The starting design was a nanobody (VHH) modelled against an endonuclease domain-containing protein from Chitinophagaceae, whose sequence here may cover only one domain. All structures and effects on binding described below were inferred by computation, and none was observed in an experiment.

Target sequence: MEAPKKRHGYYHASASQFVGRLSFAQQHRQGPTKAERALWQKLKGNKICGCAFRRQFIIDRYIVDFVCLDRRLIIEVDGDYHLTLEQMERDKERADDLEALGFRVIRFRNEEVLQRMHQVLQVITKHLLNPHTPQS

Starting nanobody sequence: QVQLVESGGGLVQAGGSLRLSCVVSGSISSTYVMGWYRQAPGKQRELVAAIFSDGDTFYVDSVKGRFTISKDNAKKTVYLQMNSLKPEDTADYFCNLNDLSSDITSVWGQGTQVTVSS

Predicted complex (target, then binder):
Amino acid sequence: MEAPKKRHGYYHASASQFVGRLSFAQQHRQGPTKAERALWQKLKGNKICGCAFRRQFIIDRYIVDFVCLDRRLIIEVDGDYHLTLEQMERDKERADDLEALGFRVIRFRNEEVLQRMHQVLQVITKHLLNPHTPQS
Amino acid sequence: QVQLVESGGGLVQAGGSLRLSCVVSGSISSTYVMGWYRQAPGKQRELVAAIFSDGDTFYVDSVKGRFTISKDNAKKTVYLQMNSLKPEDTADYFCNLNDLSSDITSVWGQGTQVTVSS
Repeated sequence: MEAPKKRHGYYHASASQFVGRLSFAQQHRQGPTKAERALWQKLKGNKICGCAFRRQFIIDRYIVDFVCLDRRLIIEVDGDYHLTLEQMERDKERADDLEALGFRVIRFRNEEVLQRMHQVLQVITKHLLNPHTPQS
Repeated sequence: QVQLVESGGGLVQAGGSLRLSCVVSGSISSTYVMGWYRQAPGKQRELVAAIFSDGDTFYVDSVKGRFTISKDNAKKTVYLQMNSLKPEDTADYFCNLNDLSSDITSVWGQGTQVTVSS
């Protein structure tokens, strides 16, 4: 996994906060899931629309699964989704913070990535070509 | 191997129409996106229109209402119908294929010139 470079300006935090987040991620890294590995093989190397994706990239106080900085697109791959009121509030805050920085966040379940990769790639491509693509 | 062959470019007066064709030779998957890009002298290549294997389309604002992208699956051909052409549409037009079910990320044609005279 390629570590984020210090000069990429999506660190909207102090230098000590960035170092702390990087150190914490390194200490607690669990490695990518099977779904994340599968998706990365399709995204790496600028294969889709010439877009460069980064994985496990630090933006603000968050570590995102995948991001294309040039197109402001974040991709998250989630396991089974459970919704407590507290978890829903935290998920909304995360999405709001990233959207305030100009990013669109799209999410896929592990099962979608593993079983329907072609559909996942089609949705990603539609968002890369048109940031206002409907989600249906 | 997949190849793209464009045709249909030429010289046309402003207000006129042209239809570009892009024929795909070789095997493509059931999940892809094809698009038309254009490049005017001294400018970067830019997307004009795209069509997905499921039929969804996308157009840049400058051509909406004037250009229509379509496909014929049986002929493995993608078309760009260009109406109400303007001098600013003058460019080399390139067909592009992204096969989303394979490791091939992008295939380009050699391009076809469109020149719109005032």

Residues are numbered sequentially along each chain, without an antibody numbering scheme. The nanobody sat against a helical stretch near the target's C-terminus. In CDR2, Phe52 lay across the target's Gln122, Thr125, Lys126 and Leu129. Asp54 and Asp56 both formed salt bridges with Lys126, and Phe58 reached Leu129 and the loop residue Asn130. Framework Leu47 also met Leu129, while Thr31 in CDR1 touched His118 and Gln122, and Leu100 in CDR3 touched Leu121 and Gln122. This design served as the first reference, the best so far, on which substitutions were made and against which they were judged.

The first design carried Ser53Gly, at a CDR2 serine that only grazed the target's Gln122. The model said that the substitution left the interface about as strong as before. Gly53 kept no consistent contact with the target, so the serine side chain probably contributed little in this setting. The reference was unchanged.

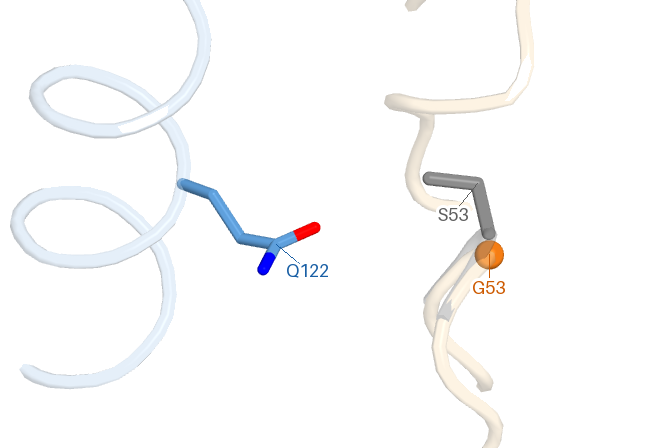
Ser53Gly beside the target's Gln122, with the old side chain in gray, the new one in orange and target residues in blue. Throughout, dashed lines are the polar contacts of just the one model drawn; the text goes by what most predictions agree on, which may be fewer bonds.

Leu100Tyr replaced the CDR3 leucine that rested against the target's Leu121 and Gln122. Our model suggested that this hindered recognition of the target. The variant could not be placed reliably, so there were no contacts to interpret. A long, rigid phenol may fit poorly where a leucine had been, and Leu100 was kept.

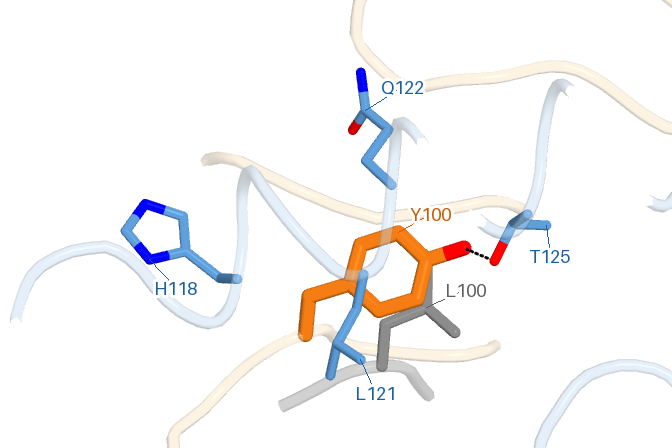
Leu100Tyr with the target's His118, Leu121, Gln122 and Thr125.

Asp54Trp + Leu100Phe changed the same leucine along with the aspartate that hydrogen-bonded to the target's Gln122 and paired with Lys126. Following these substitutions, the target was predicted to be bound far worse than by the reference. Again the binding geometry was uncertain. Losing a charge pair and accommodating two large rings were both plausible costs, but they could not be separated. Neither substitution was retained.

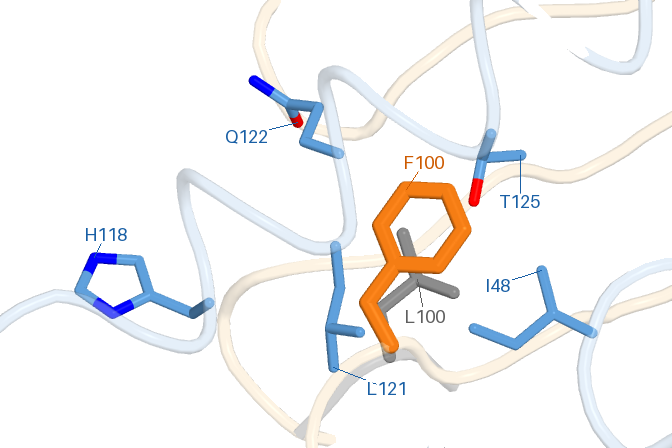
Leu100Phe, with the variant overlaid on the earlier design's pose, near the target's Ile48, His118, Leu121, Gln122 and Thr125.

In Thr31Tyr + Asp103Glu, the outgoing threonine had touched the target's His118 and Gln122, and the CDR3 aspartate had only brushed Lys42. The model said that the pair strengthened the interface. Tyr31 lay against His118 alone, and Glu103 had no persistent partner on the target. An aromatic ring can offer a histidine a broader surface than threonine does, but neither substitution was tested alone, so the gain belonged to the pair. This design became the reference.

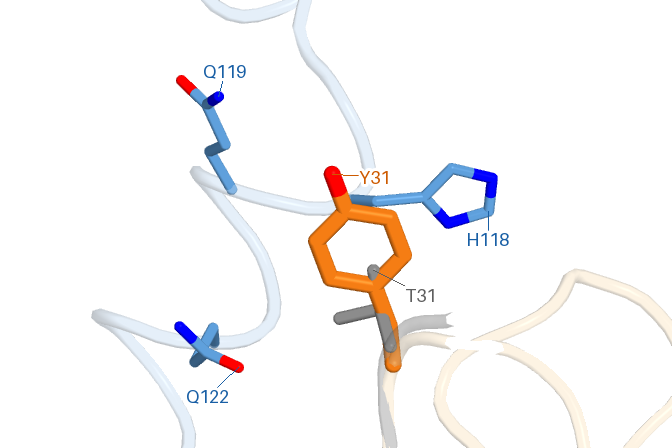
Thr31Tyr with the target's His118, Gln119 and Gln122.

Phe58Ile altered the CDR2 residue that met the target's Leu129 and Asn130 at the end of the helix. Our model suggested that it enhanced recognition. Ile58 kept both contacts and also reached Lys126. A compact, branched side chain may have settled more easily than a flat ring between the leucine and the lysine's hydrocarbon stem. Ile58 joined Tyr31 and Glu103 in the reference.

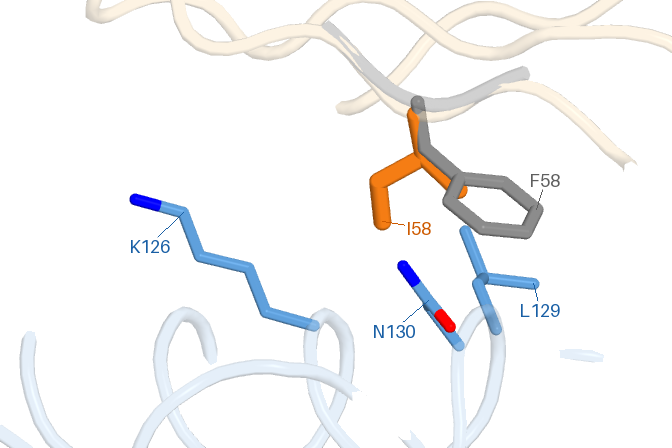
Phe58Ile with the target's Lys126, Leu129 and Asn130.

Phe52Tyr added a hydroxyl to the ring that spanned the target's Gln122, Thr125, Lys126 and Leu129. With this substitution, the target was expected to be bound far worse than by the reference. Tyr52 made hydrogen bonds to Thr125 and the backbone of Lys126, and the binder's Leu100 gained contact with Thr125, but the ring left Leu129. The Asp54 salt bridge to Lys126 was lost, as was a hydrogen bond that the reference now made from Ser53 to Gln122. Satisfying the hydroxyl may have shifted CDR2 at a cost the new bonds did not repay. Phe52 stayed.

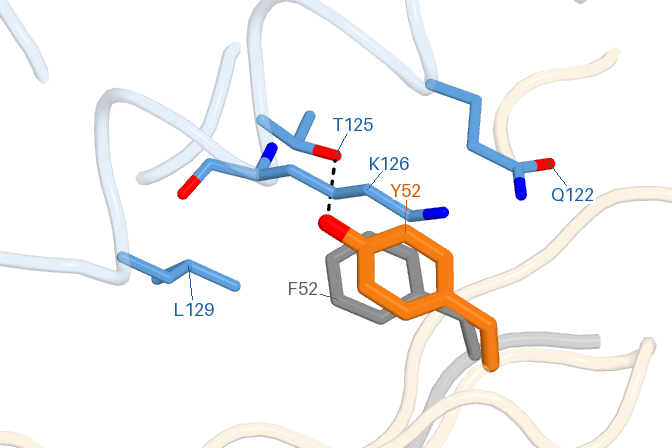
Phe52Tyr with the target's Gln122, Thr125, Lys126 and Leu129.

Asp54Val exchanged the carboxylate paired with the target's Lys126 for a small nonpolar group. The model said that this weakened the interface. Val54 made only glancing contact with Gln122. Elsewhere, Phe52 lost the target's Leu129, Ser53 lost its bond to Gln122, and Leu100 lost Leu121. The salt bridge therefore seemed to help hold neighboring residues in place, something valine could not do. The substitution was dropped.

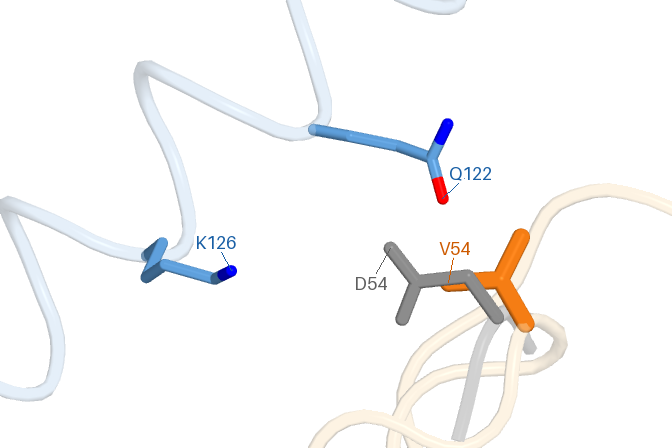
Asp54Val with the target's Gln122 and Lys126.

Tyr31Thr + Ile58Tyr restored the original threonine in place of the ring touching the target's His118, and replaced the isoleucine touching Lys126, Leu129 and Asn130. Our model suggested that together they greatly hindered recognition. Thr31 met His118 and Gln122 as it had at the start, while Tyr58 retained only Asn130. Losing the nonpolar contact with Leu129 was a plausible cause, although the reversion at position 31 may have shared the blame. The reference stood.

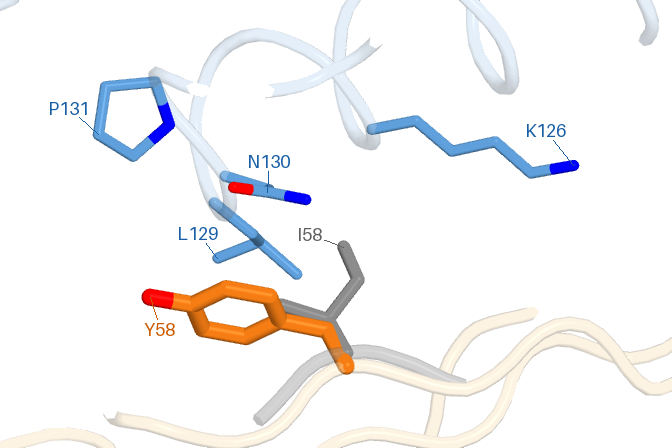
Ile58Tyr with the target's Lys126, Leu129, Asn130 and Pro131.

Phe52Leu put a smaller aliphatic side chain where the ring covered the target's Gln122, Thr125, Lys126 and Leu129. Following this change, predicted binding was far poorer than for the reference. Leu52 reached only Gln122 and Lys126, and the Asp54 salt bridge disappeared, although the binder's Val33 picked up Thr125. Leucine was probably too small to span this face of the helix, and hydrophobicity alone did not appear sufficient. It was not adopted.

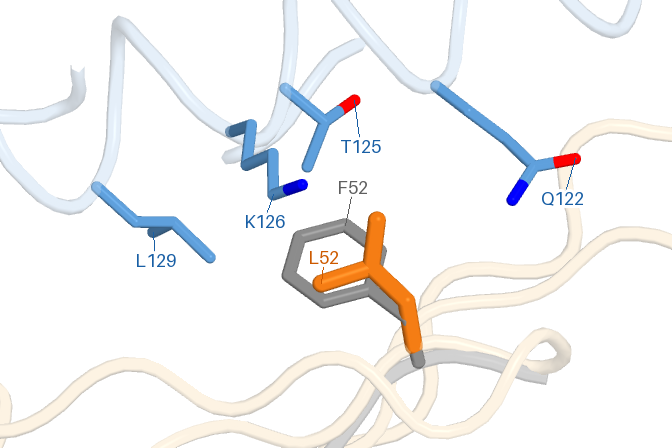
Phe52Leu with the target's Gln122, Thr125, Lys126 and Leu129.

Phe52Tyr + Asp54Trp changed both the ring lying along the target's helix and the aspartate paired with Lys126. The model said that the combination severely weakened the interface. No dependable binding arrangement emerged. Tyr52 alone had already been costly, so the result showed only that Trp54 did not rescue it. Both substitutions were discarded.

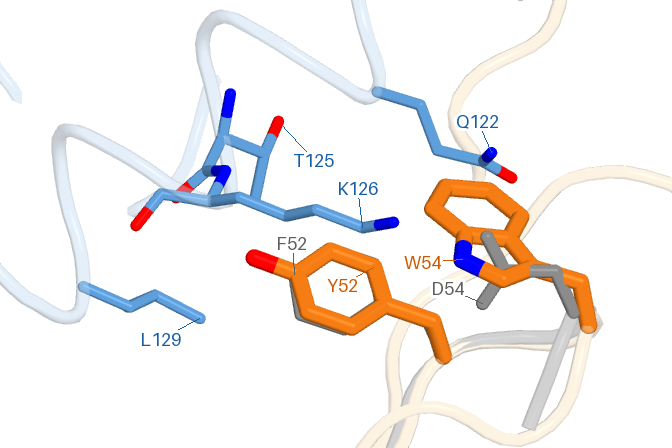
Phe52Tyr + Asp54Trp, with the variant overlaid on the earlier design's pose, near the target's Gln122, Thr125, Lys126 and Leu129.

Leu100Ile swapped in an isomer at a residue that, in the current reference, touched the target's Leu121 and Gln122 and made a backbone hydrogen bond to His118. Our model suggested that it hindered recognition. Ile100 kept only Gln122, and Phe52 lost its contact with Leu129. Since the two side chains are alike in size and hydrophobicity, shape was the likely cause, with isoleucine branching closer to the backbone. The leucine remained.

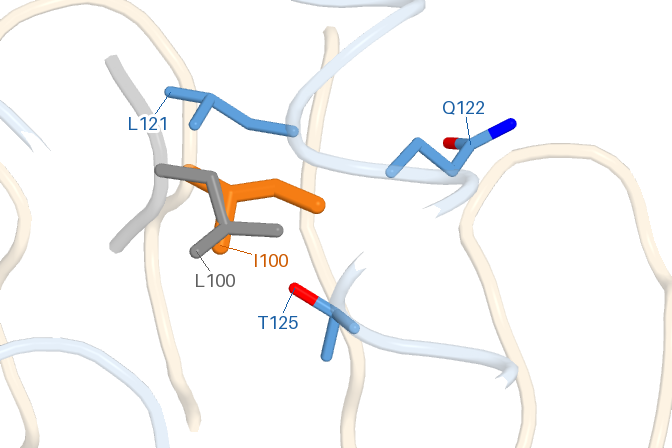
Leu100Ile with the target's Leu121, Gln122 and Thr125.

Leu100Ser introduced a small polar residue at the same contact with the target's His118, Leu121 and Gln122. After this substitution, the target was predicted to be bound far worse than by the reference. Ser100 scarcely reached Leu121, and the backbone bond to His118 was gone. The binder's Ser102 lost a backbone hydrogen bond to the target's Lys42, Ile104 also left Lys42, and Phe52 left Leu129. These wider losses suggested that the leucine helped seat the whole CDR3 loop. The reference did not change.

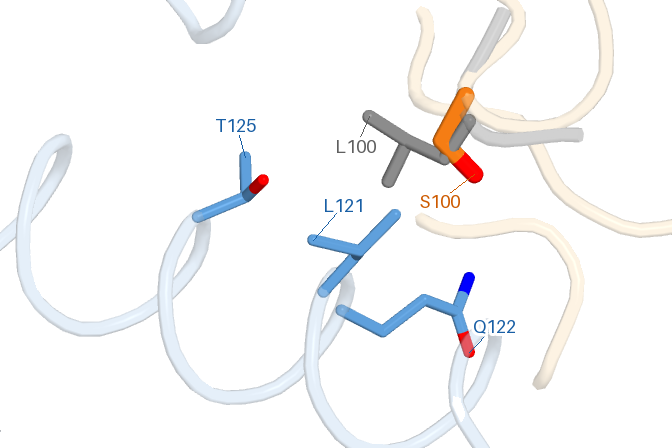
Leu100Ser with the target's Leu121, Gln122 and Thr125.

Tyr31Phe + Leu100Asn removed the hydroxyl from the ring beside the target's His118 and replaced the leucine at His118, Leu121 and Gln122 with an amide of similar shape. The model said that the pair greatly weakened the interface. Phe31 touched His118 and Gln122. Asn100 touched Leu121 and hydrogen-bonded to Gln122 but lacked the backbone bond to His118, while Phe52 lost Gln122 and Ile104 lost Lys42. The serine result made position 100 the likelier source, though the two effects were not isolated. Neither substitution was carried forward.

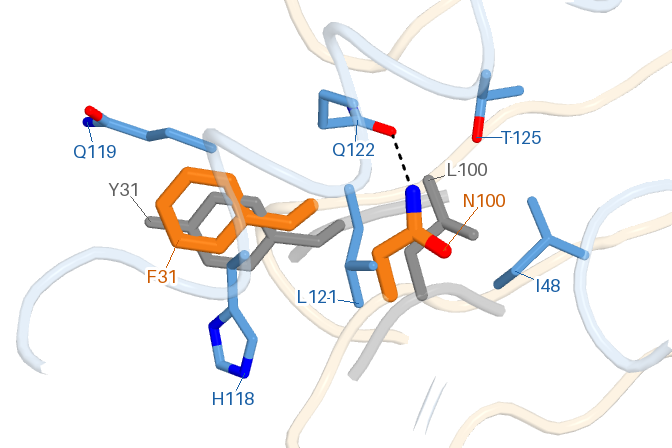
Tyr31Phe + Leu100Asn with the target's Ile48, His118, Gln119, Leu121, Gln122 and Thr125.

Phe52Trp enlarged the ring lying across the target's Gln122, Thr125, Lys126 and Leu129. Our model suggested that it enhanced recognition. Trp52 kept all of these contacts and added a hydrogen bond to Thr125. Tyr31 gained the target's Gln119, Asn98 gained Cys49 and Leu100 gained Thr125, although Ile58 gave up Lys126 and Asn130. Tyrosine had also bonded to Thr125, so that bond alone did not explain the gain. More likely, the indole supplied it without sacrificing Leu129 or the Asp54 salt bridge, both of which the tyrosine and leucine variants had lost. This design became the reference.

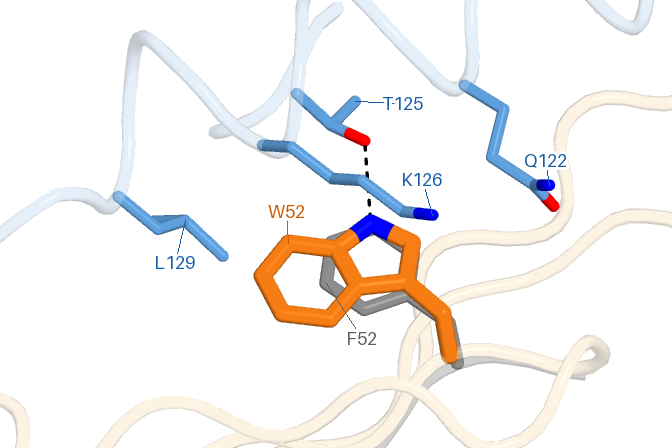
Phe52Trp with the target's Gln122, Thr125, Lys126 and Leu129.

Leu100His replaced a leucine that now touched the target's Leu121, Gln122 and Thr125 and still made its backbone bond to His118. With histidine there, the target was expected to be bound worse than by the reference. His100 kept the packing contacts and added a hydrogen bond to Gln122, and Ile58 regained Asn130. However, the bond to His118 was lost and Ile104 left Lys42. The polar ring may have seated CDR3 less well than leucine did, and it was not kept.

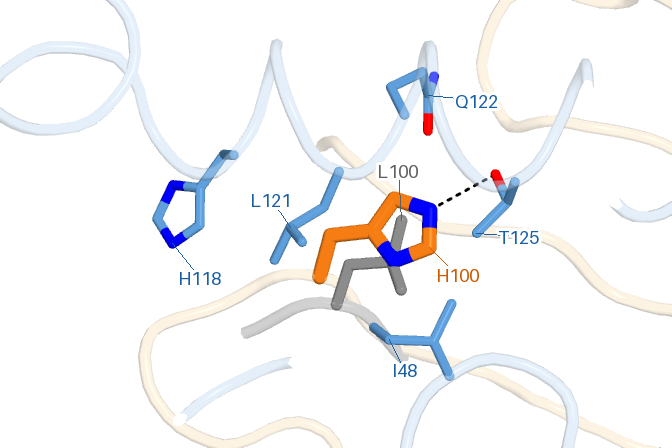
Leu100His with the target's Ile48, His118, Leu121, Gln122 and Thr125.

The best design overall carried Thr31Tyr + Phe52Trp + Phe58Ile + Asp103Glu. It was predicted to bind far better than the starting nanobody, and its interface was modelled with confidence.

Final nanobody sequence: QVQLVESGGGLVQAGGSLRLSCVVSGSISSYYVMGWYRQAPGKQRELVAAIWSDGDTIYVDSVKGRFTISKDNAKKTVYLQMNSLKPEDTADYFCNLNDLSSEITSVWGQGTQVTVSS

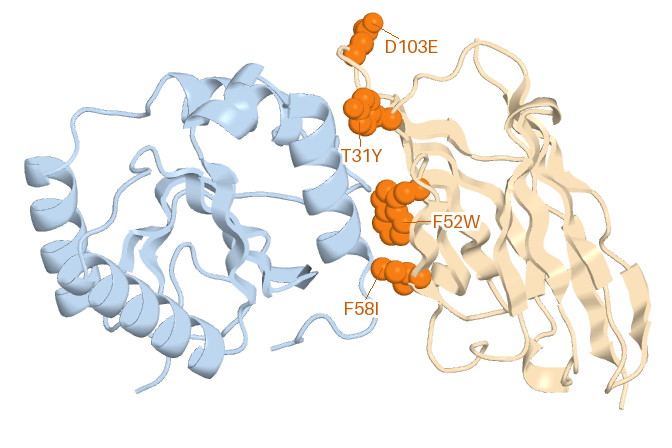
The whole final complex, with the target in pale blue, the binder in pale orange and the side chains that differ from the start as orange spheres.

Taken together, the predictions favored a binder that covered the target's helix from His118 to Leu129, carried mainly by positions 52, 54 and 100. Position 52 called for a large aromatic, preferably tryptophan, that reached Leu129 while bonding to Thr125. Position 54 favored aspartate, which paired with Lys126 alongside the untested Asp56. Position 100 favored leucine over every replacement tried, lying against Leu121, Gln122 and Thr125 with its backbone bonded to His118.

Around that core, isoleucine was preferred to phenylalanine at 58, where it joined the binder's Val33 and Leu47 at the target's Leu129. Tyr31 covered His118 and Gln119, though its benefit was established only together with Glu103. Further contacts, not probed by substitution, linked the binder's Asn98 to Cys49, Ser102 to Lys42, Ile104 to Lys42, Lys47 and Ile48, and Asp61 to His132. The predictions argued against tyrosine or leucine at 52, removing the charge at 54, and polar, aromatic or beta-branched residues at 100. They also argued against gaining a hydrogen bond at the expense of existing packing and neighboring bonds.